# Tuning an antibody against an archaeal winged helix protein

The target was an ArnR1-like winged helix-turn-helix domain-containing protein from Archaea, possibly represented here by a single domain.

Target sequence: MPYKNNPLSRRGSIMPKIDEILMLLKNNKWHDLKEITEKVEVSIDKLEHILSFLSEYDFIQLGLNQKKVKLKPHLFKFLTEIQQLEKVTSING

Starting antibody variable domains: VH: QVQLVQSGAEVKKPGASVKVSCKASGYTFTYHMLSWVRQAPGQGLEWMGVINSEEPPQYAQKLQGRVTMTTDTSTSTAYMELRSLRSDDTAVYYCARQGILAFDVWGQGTTVTVSS VL: DIQMTQSPSSLSASVGDRVTITCRASEDLGFYLSWYQQKPGKAPKLLIYAIGYLETGVPSRFSGSGSGTDFTLTISSLQPEDFATYYCQQIYKGTTFGQGTKLEIK

This is the structural model for those sequences.
Amino acid sequence: MPYKNNPLSRRGSIMPKIDEILMLLKNNKWHDLKEITEKVEVSIDKLEHILSFLSEYDFIQLGLNQKKVKLKPHLFKFLTEIQQLEKVTSING
Amino acid sequence: QVQLVQSGAEVKKPGASVKVSCKASGYTFTYHMLSWVRQAPGQGLEWMGVINSEEPPQYAQKLQGRVTMTTDTSTSTAYMELRSLRSDDTAVYYCARQGILAFDVWGQGTTVTVSS
Amino acid sequence: DIQMTQSPSSLSASVGDRVTITCRASEDLGFYLSWYQQKPGKAPKLLIYAIGYLETGVPSRFSGSGSGTDFTLTISSLQPEDFATYYCQQIYKGTTFGQGTKLEIK
């Protein structure tokens, strides 16, 4: 008989969650961690690991007391340029 | 191994200042916040303030004006200076790495005794 | 400032007992509640973060629960090495520690 239920009943792999978080942050505004857990449907523990990873790569900045997160300017610029490239390359007709 | 190693014990007279150091190793110093917490004999834990490399420090309101927290990124060392010491500043002073959800690594503590 | 009130302030218990310590906050903390263990002469040690997540290396007899303003640390089967003072902490707005709970082993 199984003892405890699978502790990994959380949704999805970490890569789709990273993409969802970056999409949320691309408006270049501060976002509360609680907001992110709700909108992305990620546990706070998993979010902490993701934010630590993104911070180590210098992709995000954490607001005073680490309650809010925003993209670093260089990543915001990079993602904005990718969006412009997608607009140019999506003109098919 | 993530470590925070603090400077040694200090004995001071009222009115003096004390500066405690906290040397970090085993992690990228500039990517993490660091808090200072003190504990008077027989008492609980009292937060003093927090610093990181990208924002001005924030201090506990009761210590505003008497405390200065700084860092030296070239040596991965944080400093806490408390001025105009009083006998009720006698305490063990801790530095702690402040993660997103908790203080996960603590220094060993520095005893500061203020007596006439 | 957010007020953090622990109870009891001290207790005595026997090895094998189930022990509960409560922490009440003056406002909703979300998930910004943690628990620390401190033994005499030592720095505090993180036990639990975000209400109920165990820090690496912490024995599974420790558990945390609660929400909003009311939180509980539980030790399911007390061991001799659990003699210590326990603190709750909020980091939602600044940082406030509870006043501590001293646990003595009979």
């Amino acid at each position: 008989m199984p003892y405890k239920n699978n502790p990994l009943s959380r949704r999805g792999s970490i890569m789709p969650k990273i993409d969802e978080i970056l999409m949320l942050l691309k408006n270049n505004k501060w976002h509360d961690l609680k907001e992110i857990t709700e909108k992305v449907e990620v546990s706070i523990d998993k979010l902490e690991h993701i934010l630590s990873f993104l911070s180590e790569y210098d992709f995000i900045q954490l607001g005073l007391n680490q309650k809010k997160v925003k993209l670093k300017p260089h990543l915001f610029k990079f993602l904005t340029e990718i969006q412009q490239l997608e607009k140019v390359t999506s003109i098919n007709g | 191994q993530v470590q925070l190693v603090q400077s040694g014990a200090e004995v001071k007279k009222p009115g003096a200042s004390v500066k405690v150091s906290c040397k970090a190793s085993g992690y990228t110093f500039t990517y993490h916040m660091l808090s200072w917490v003190r504990q008077a004999p027989g008492q609980g834990l009292e937060w003093m303030g927090v610093i990181n490399s990208e924002e001005p420090p924030q201090y506990a309101q009761k210590l505003q004006g008497r405390v200065t927290m700084t860092t030296d990124t070239s040596t991965s060392t944080a400093y806490m200076e408390l001025r105009s010491l009083r006998s009720d500043d006698t305490a063990v002073y801790y530095c702690a790495r402040q993660g997103i959800l908790a203080f996960d690594v603590w220094g060993q503590g520095t005893t500061v005794t203020v007596s006439s | 400032d957010i007020q953090m009130t622990q109870s009891p302030s001290s207790l005595s218990a026997s090895v094998g007992d189930r022990v509960t310590i409560t922490c009440r906050a003056s406002e909703d903390l979300g998930f910004y509640l943690s628990w620390y263990q401190q033994k005499p002469g030592k720095a505090p040690k993180l036990l639990i973060y975000a209400i109920g997540y165990l820090e690496t290396g912490v024995p599974s007899r420790f558990s945390g629960s609660g929400s909003g303003t009311d939180f509980t640390l539980t030790i399911s089967s007390l061991q001799p090495e659990d003699f210590a003072t326990y603190y709750c902490q909020q980091i939602y707005k600044g940082t406030t520690f509870g006043q501590g709970t001293k646990l003595e082993i009979k």

The site on the target included a helical surface, with Leu33, Lys34 and residues from Ile44 to Tyr57, and a strand and loop running from Gln61 to Lys67. Numbering is sequential along each chain, and antibody residues are marked heavy or light.

Every structure described here was computed, as was every gain, loss or tie; nothing was measured. Each candidate was compared with the template, the best design so far, and its edits were carried forward only if it ranked higher.

## Candidate 1

Two edits took light tyrosine 32 to aspartate and light isoleucine 91 to leucine. The tyrosine had rested against target Lys67, to which the isoleucine's backbone was hydrogen bonded.

The candidate ranked far lower, with no reliable placement on the target. Aspartate might seem a natural partner for lysine, but it may have been a poor substitute for a ring lying along the lysine's hydrocarbon stem. Either edit could have been responsible.

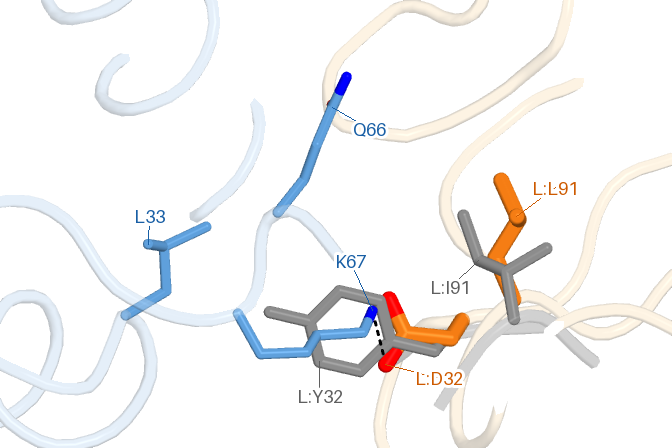
Light tyrosine 32 to aspartate and isoleucine 91 to leucine near target Leu33, Gln66 and Lys67, with old side chains gray, new ones orange and target residues blue. Throughout, dashed lines are the polar contacts of just the one model drawn; only those that persist from model to model count as bonds in the text.

## Candidate 2

The edit was heavy glycine 99 to threonine, in CDR-H3, where the glycine's backbone had hydrogen bonded to target Gln66.

The modelled interface deteriorated sharply, and the antibody's position became uncertain. Glycine permits close approaches and unusual backbone angles, so adding a side chain probably crowded or bent the loop.

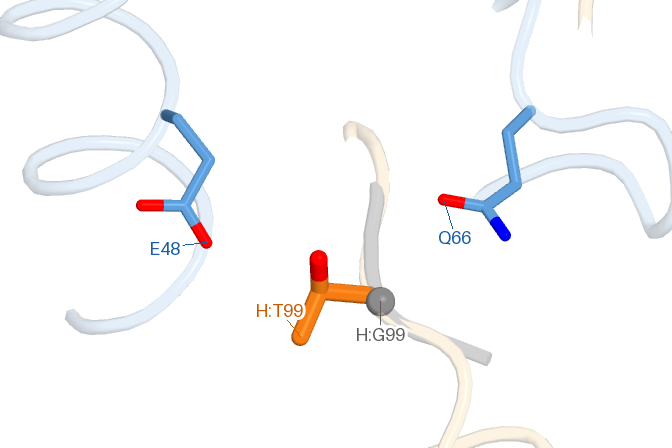
Heavy glycine 99 to threonine, with target Glu48 and Gln66.

## Candidate 3

This candidate paired heavy tyrosine 31 to arginine with heavy glutamine 98 to asparagine. The tyrosine had touched target Glu56, and the glutamine's backbone had hydrogen bonded to target Gln66.

It ranked higher and became the template. Heavy Arg31 hydrogen bonded to the backbone of target Glu56 and reached Asp58, while heavy Asn98 lay against target Gln66. Some contacts disappeared, including a hydrogen bond from heavy Glu55 to target Leu64. A positive side chain plausibly suited the acidic patch, although neither edit was tested alone.

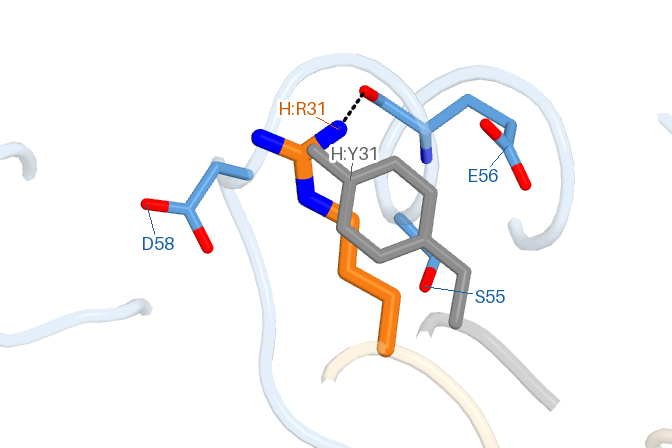
Heavy tyrosine 31 to arginine, with target Ser55, Glu56 and Asp58.

## Candidate 4

The edits were heavy methionine 33 to phenylalanine, heavy leucine 101 to isoleucine and light phenylalanine 31 to leucine. On the target, the methionine had touched Leu64 and Gln66, the leucine Ile44 and Glu48, and the phenylalanine Leu33, Lys34 and Ile44.

This combination ranked lower. Heavy Phe33 added contacts with target Leu62 and Gly63, but heavy Ile101 only grazed the surface and light Leu31 kept just target Lys34. Looser packing around target Ile44 may have outweighed any gain.

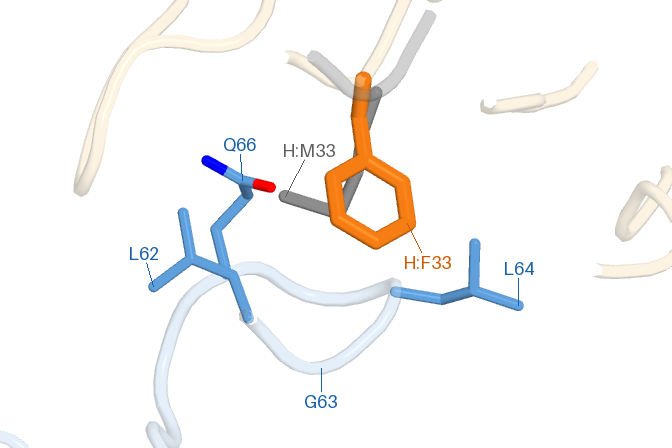
Heavy methionine 33 to phenylalanine, with target Leu62, Gly63, Leu64 and Gln66.

## Candidate 5

Heavy alanine 102 to serine altered a CDR-H3 residue that had no persistent contact with the target.

The ranking was essentially unchanged. Serine found no steady partner either, suggesting that its hydroxyl had little to do in this template.

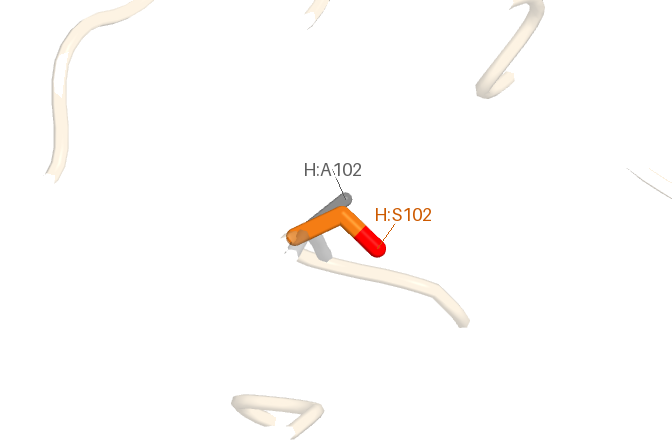
Heavy alanine 102 to serine, with no target residue near enough to draw.

## Candidate 6

Light tyrosine 32 to glutamate came with light tyrosine 92 to threonine. Both tyrosines had leaned on target Lys67, and the second also hydrogen bonded to it through its backbone.

The pair ranked far lower and gave no dependable model of the complex. Once more, an acid at light position 32 apparently could not replace the ring, though the threonine may have contributed.

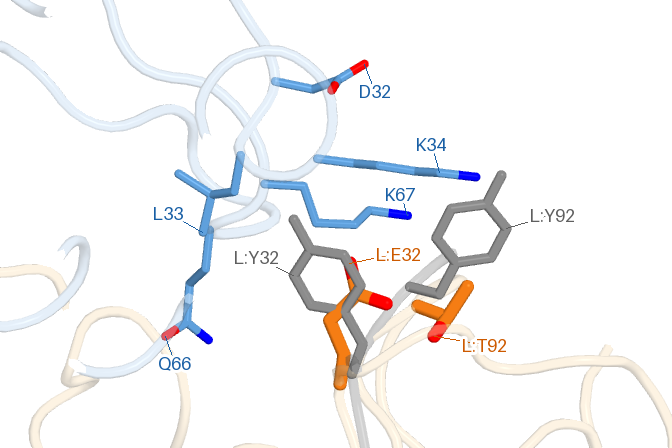
Light tyrosine 32 to glutamate and tyrosine 92 to threonine, with target Asp32, Lys34 and Lys67.

## Candidate 7

This candidate combined heavy leucine 101 to phenylalanine, light tyrosine 53 to phenylalanine and light isoleucine 91 to lysine. On the target, the leucine had met Ile44 and Glu48, the tyrosine Ile44 and Asp45, and the isoleucine Gln66.

The modelled interface deteriorated severely, leaving no trustworthy contacts to read. Crowding near target Ile44, a lost hydroxyl and a positive charge near target Lys67 were all possible causes.

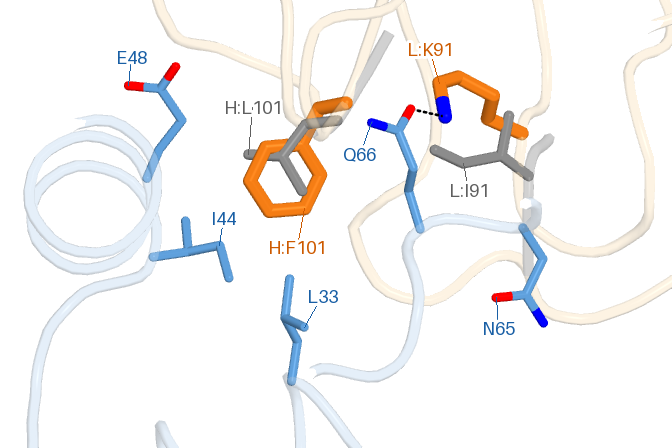
Heavy leucine 101 to phenylalanine and light isoleucine 91 to lysine, with target Ile44, Glu48 and Gln66.

## Candidate 8

Heavy leucine 101 to isoleucine and light phenylalanine 31 to leucine were tried with heavy Met33 left in place. Both original residues had touched target Ile44, the leucine also reaching Glu48 and the phenylalanine Leu33 and Lys34.

The candidate ranked lower. Heavy Ile101 lost target Glu48, light Leu31 lost target Leu33, and light Tyr49 no longer hydrogen bonded to target Asp45. These two edits were thus enough to cause a decline, suggesting that shape mattered here as well as hydrophobicity.

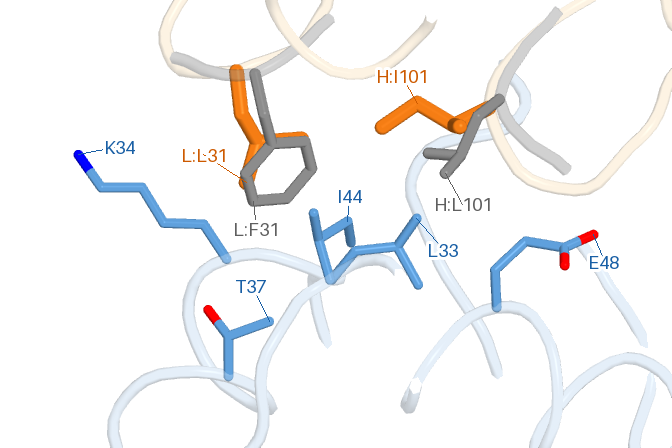
Light phenylalanine 31 to leucine and heavy leucine 101 to isoleucine, with target Leu33, Lys34, Ile44 and Glu48.

## Candidate 9

The edits were heavy glycine 99 to serine, light phenylalanine 31 to tyrosine and light alanine 50 to leucine. On the target, the glycine had brushed Gln66, the phenylalanine had covered Leu33, Lys34 and Ile44, and the alanine had touched Ile44.

The result ranked far lower, and no clear binding arrangement emerged. Every edit added bulk, so crowding was a plausible cause. The earlier threonine result cast suspicion on losing the glycine, without clearing the other edits.

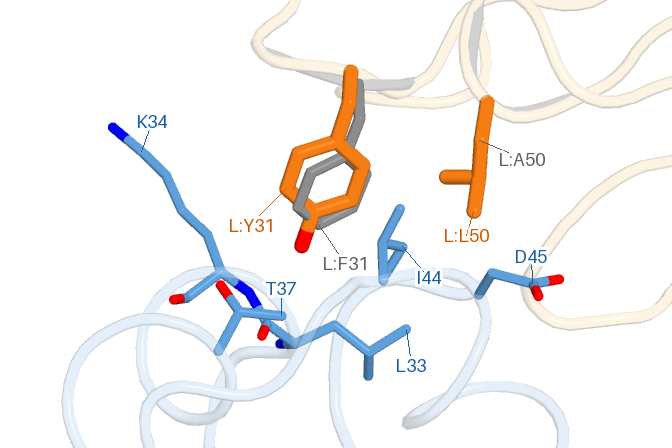
Light phenylalanine 31 to tyrosine and alanine 50 to leucine, overlaid on the template's pose, with target Leu33, Lys34, Ile44 and Asp45.

## Candidate 10

Heavy isoleucine 51 to valine accompanied light tyrosine 32 to asparagine. The isoleucine had grazed target Leu64, and the tyrosine had lain against target Lys67.

A large deterioration of the modelled interface followed. Heavy Val51 kept its marginal contact, while light Asn32 scarcely reached the lysine. Acidic and neutral replacements had now both fared badly, pointing to the missing ring, although this tyrosine was never edited alone.

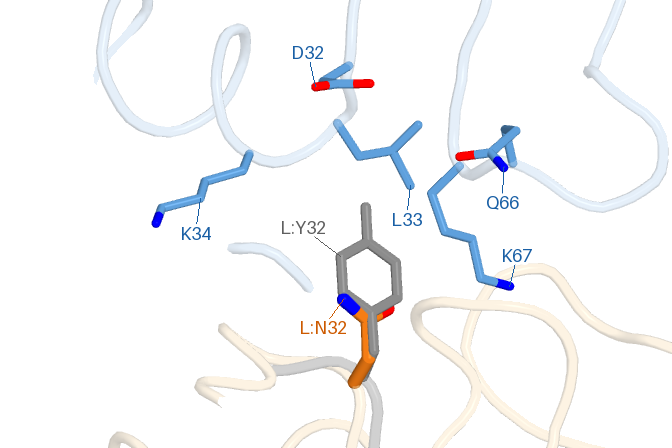
Light tyrosine 32 to asparagine, with target Asp32, Leu33, Gln66 and Lys67.

## Candidate 11

The edit was light tyrosine 92 to asparagine, in CDR-L3. The tyrosine had met target Lys67 through packing and a backbone hydrogen bond.

The modelled interface improved, and the edit joined the template. Light Asn92 only brushed the lysine, but backbone hydrogen bonds appeared from light Ile91 to target Lys67 and from heavy Asn98 to target Gln66. With light Tyr32 still present, the smaller residue may have let nearby backbone settle against the target loop.

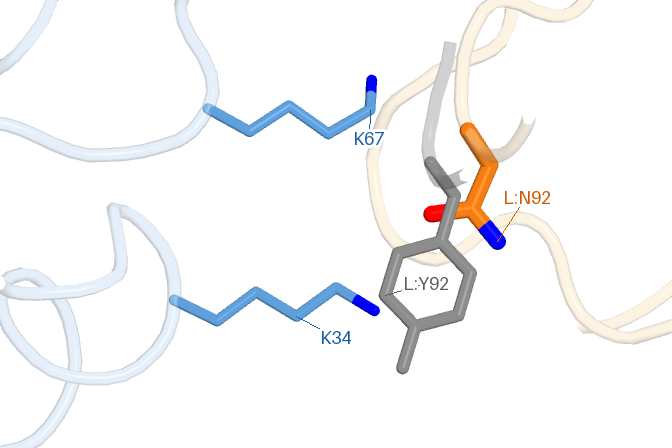
Light tyrosine 92 to asparagine, with target Lys34 and Lys67.

## Candidate 12

Two edits took heavy glutamine 58 to lysine and light glycine 52 to lysine. The glutamine had hydrogen bonded to target Asn65, while the glycine had no lasting contact.

The candidate ranked about level with the template. Heavy Lys58 gave up that bond and skimmed target Leu64, and light Lys52 engaged nothing steadily. Both positions were probably too peripheral to matter much.

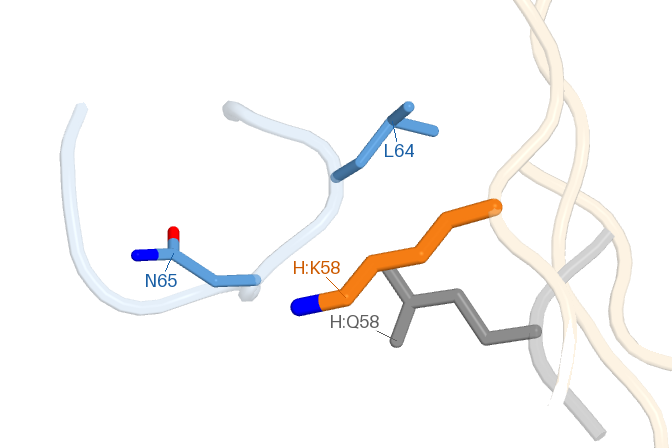
Heavy glutamine 58 to lysine, with target Leu64 and Asn65.

## Candidate 13

Light phenylalanine 31 to lysine replaced a CDR-L1 ring that had rested on target Lys34 and Ile44.

This single edit ranked far lower. Light Lys31 still touched target Ile44 but lost Lys34, and heavy Asn98 lost its backbone bond to target Gln66. The edit probably sacrificed a broad packing surface while bringing two positive charges together.

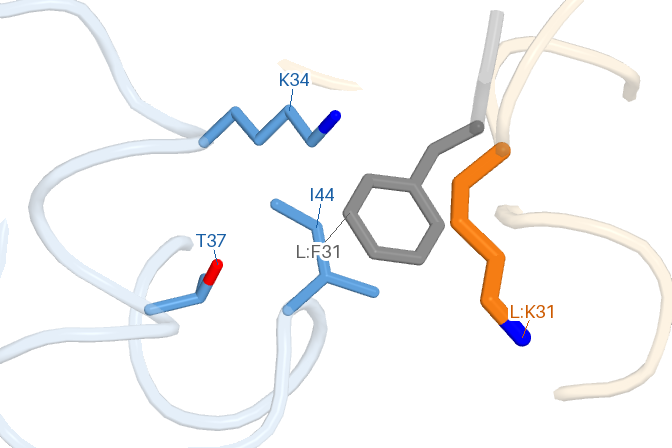
Light phenylalanine 31 to lysine, with target Lys34, Thr37 and Ile44.

## Candidate 14

Heavy serine 53 to threonine was paired with heavy isoleucine 100 to valine. The serine had no regular partner, whereas the isoleucine had touched target Glu48 and Leu62.

The ranking hardly moved. Heavy Thr53 remained disengaged, while heavy Val100 added contacts with target Leu51 and Ser52 and a backbone hydrogen bond to Gln66. Backbone bonds lost from heavy Asn98 and light Ile91 may have offset those gains.

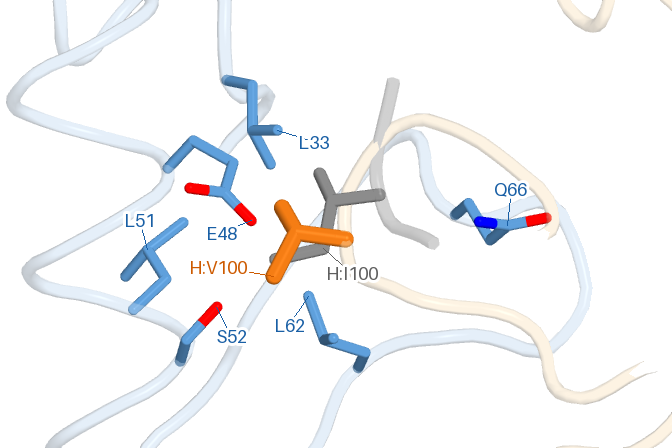
Heavy isoleucine 100 to valine, with target Glu48, Leu51, Ser52, Leu62 and Gln66.

## Candidate 15

Heavy isoleucine 100 to valine was next made alone, shortening the side chain that had met target Glu48 and Leu62.

The modelled interface held steady, so the template kept isoleucine. Valine made the same contacts as in the previous candidate, and heavy Asn98 again lost its backbone bond to target Gln66. The loop seemed to have traded one bond for another.

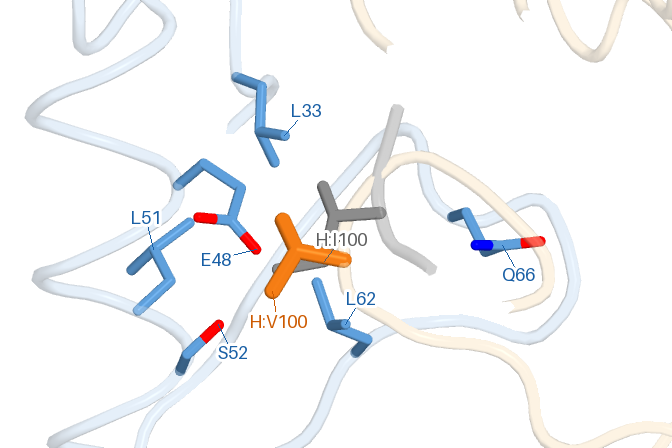
Heavy isoleucine 100 to valine alone, with target Glu48, Leu51, Ser52, Leu62 and Gln66.

## Candidate 16

Heavy valine 50 to alanine trimmed a CDR-H2 residue that had lightly touched target Asn65.

The outcome was roughly a tie. Alanine made no consistent contact, and heavy Met33 gained a backbone hydrogen bond to target Gln66. The valine had apparently contributed little in this template.

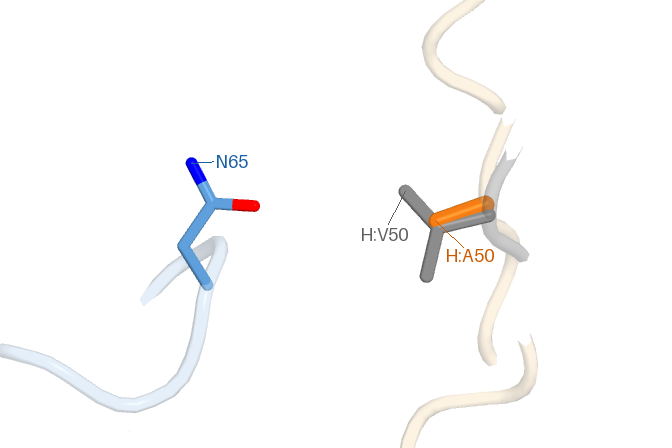
Heavy valine 50 to alanine, with target Asn65.

## Candidate 17

The edits were heavy leucine 34 to valine, heavy isoleucine 100 to valine and heavy alanine 102 to serine. Only the isoleucine had made steady contacts, with target Glu48 and Leu62.

The candidate ranked higher, and all three edits entered the template. The antibody shifted: heavy Val100 sat against target Glu48, Leu51 and Ser52, the backbone of heavy Ser102 hydrogen bonded to target Gln66, and heavy Met33 reached target Leu62 and Gly63. Heavy Val34 made no steady contact. Because the other two edits had been neutral singly, the gain probably came from their combination or from an indirect effect of heavy Val34.

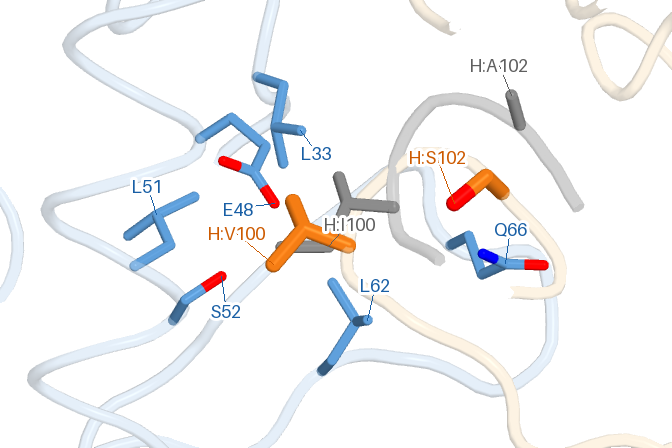
Heavy isoleucine 100 to valine and alanine 102 to serine, with target Glu48, Leu51, Ser52 and Gln66.

## What the predictions favored

Candidate 17 was the best design and ranked far higher than the start. It carried heavy Arg31, Val34, Asn98, Val100 and Ser102, together with light Asn92.

Final sequences: VH: QVQLVQSGAEVKKPGASVKVSCKASGYTFTRHMVSWVRQAPGQGLEWMGVINSEEPPQYAQKLQGRVTMTTDTSTSTAYMELRSLRSDDTAVYYCARNGVLSFDVWGQGTTVTVSS VL: DIQMTQSPSSLSASVGDRVTITCRASEDLGFYLSWYQQKPGKAPKLLIYAIGYLETGVPSRFSGSGSGTDFTLTISSLQPEDFATYYCQQINKGTTFGQGTKLEIK

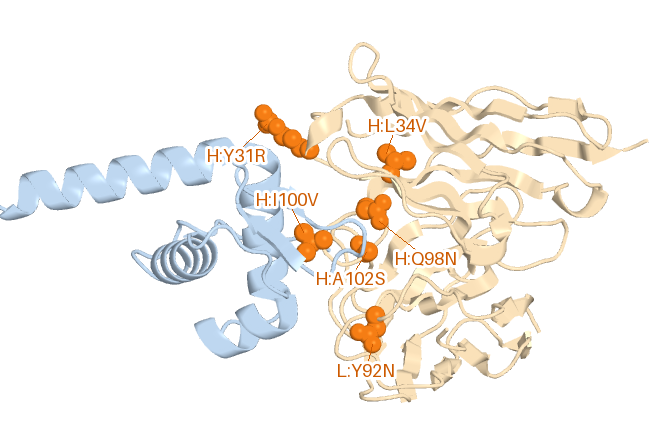
The final complex, with the target pale blue, the antibody pale orange and side chains that differ from the start as orange spheres.

Around target Ile44, the predictions favored closely fitted hydrophobic side chains: phenylalanine at light 31 and probably leucine at heavy 101, supported by light Ala50 and Tyr53. At target Lys67, they favored the ring of light Tyr32 beside a smaller, polar light Asn92.

Target Gln66 was held largely by CDR-H3, which appeared to need glycine at heavy 99. Heavy Val100 and Ser102 were favored only in a set with heavy Val34. Near the acidic target Glu56 and Asp58, the preferred design offered the positive heavy Arg31, introduced together with heavy Asn98. Heavy Met33 covered target Leu62 to Leu64, and heavy Glu54, never edited, formed a salt bridge with target Lys72.

The predictions argued against adding a side chain at heavy 99, placing lysine at light 31, or exchanging light Tyr32 for a smaller polar or acidic residue. Less certainly, because the edits came in groups, they also disfavored extra bulk around target Ile44.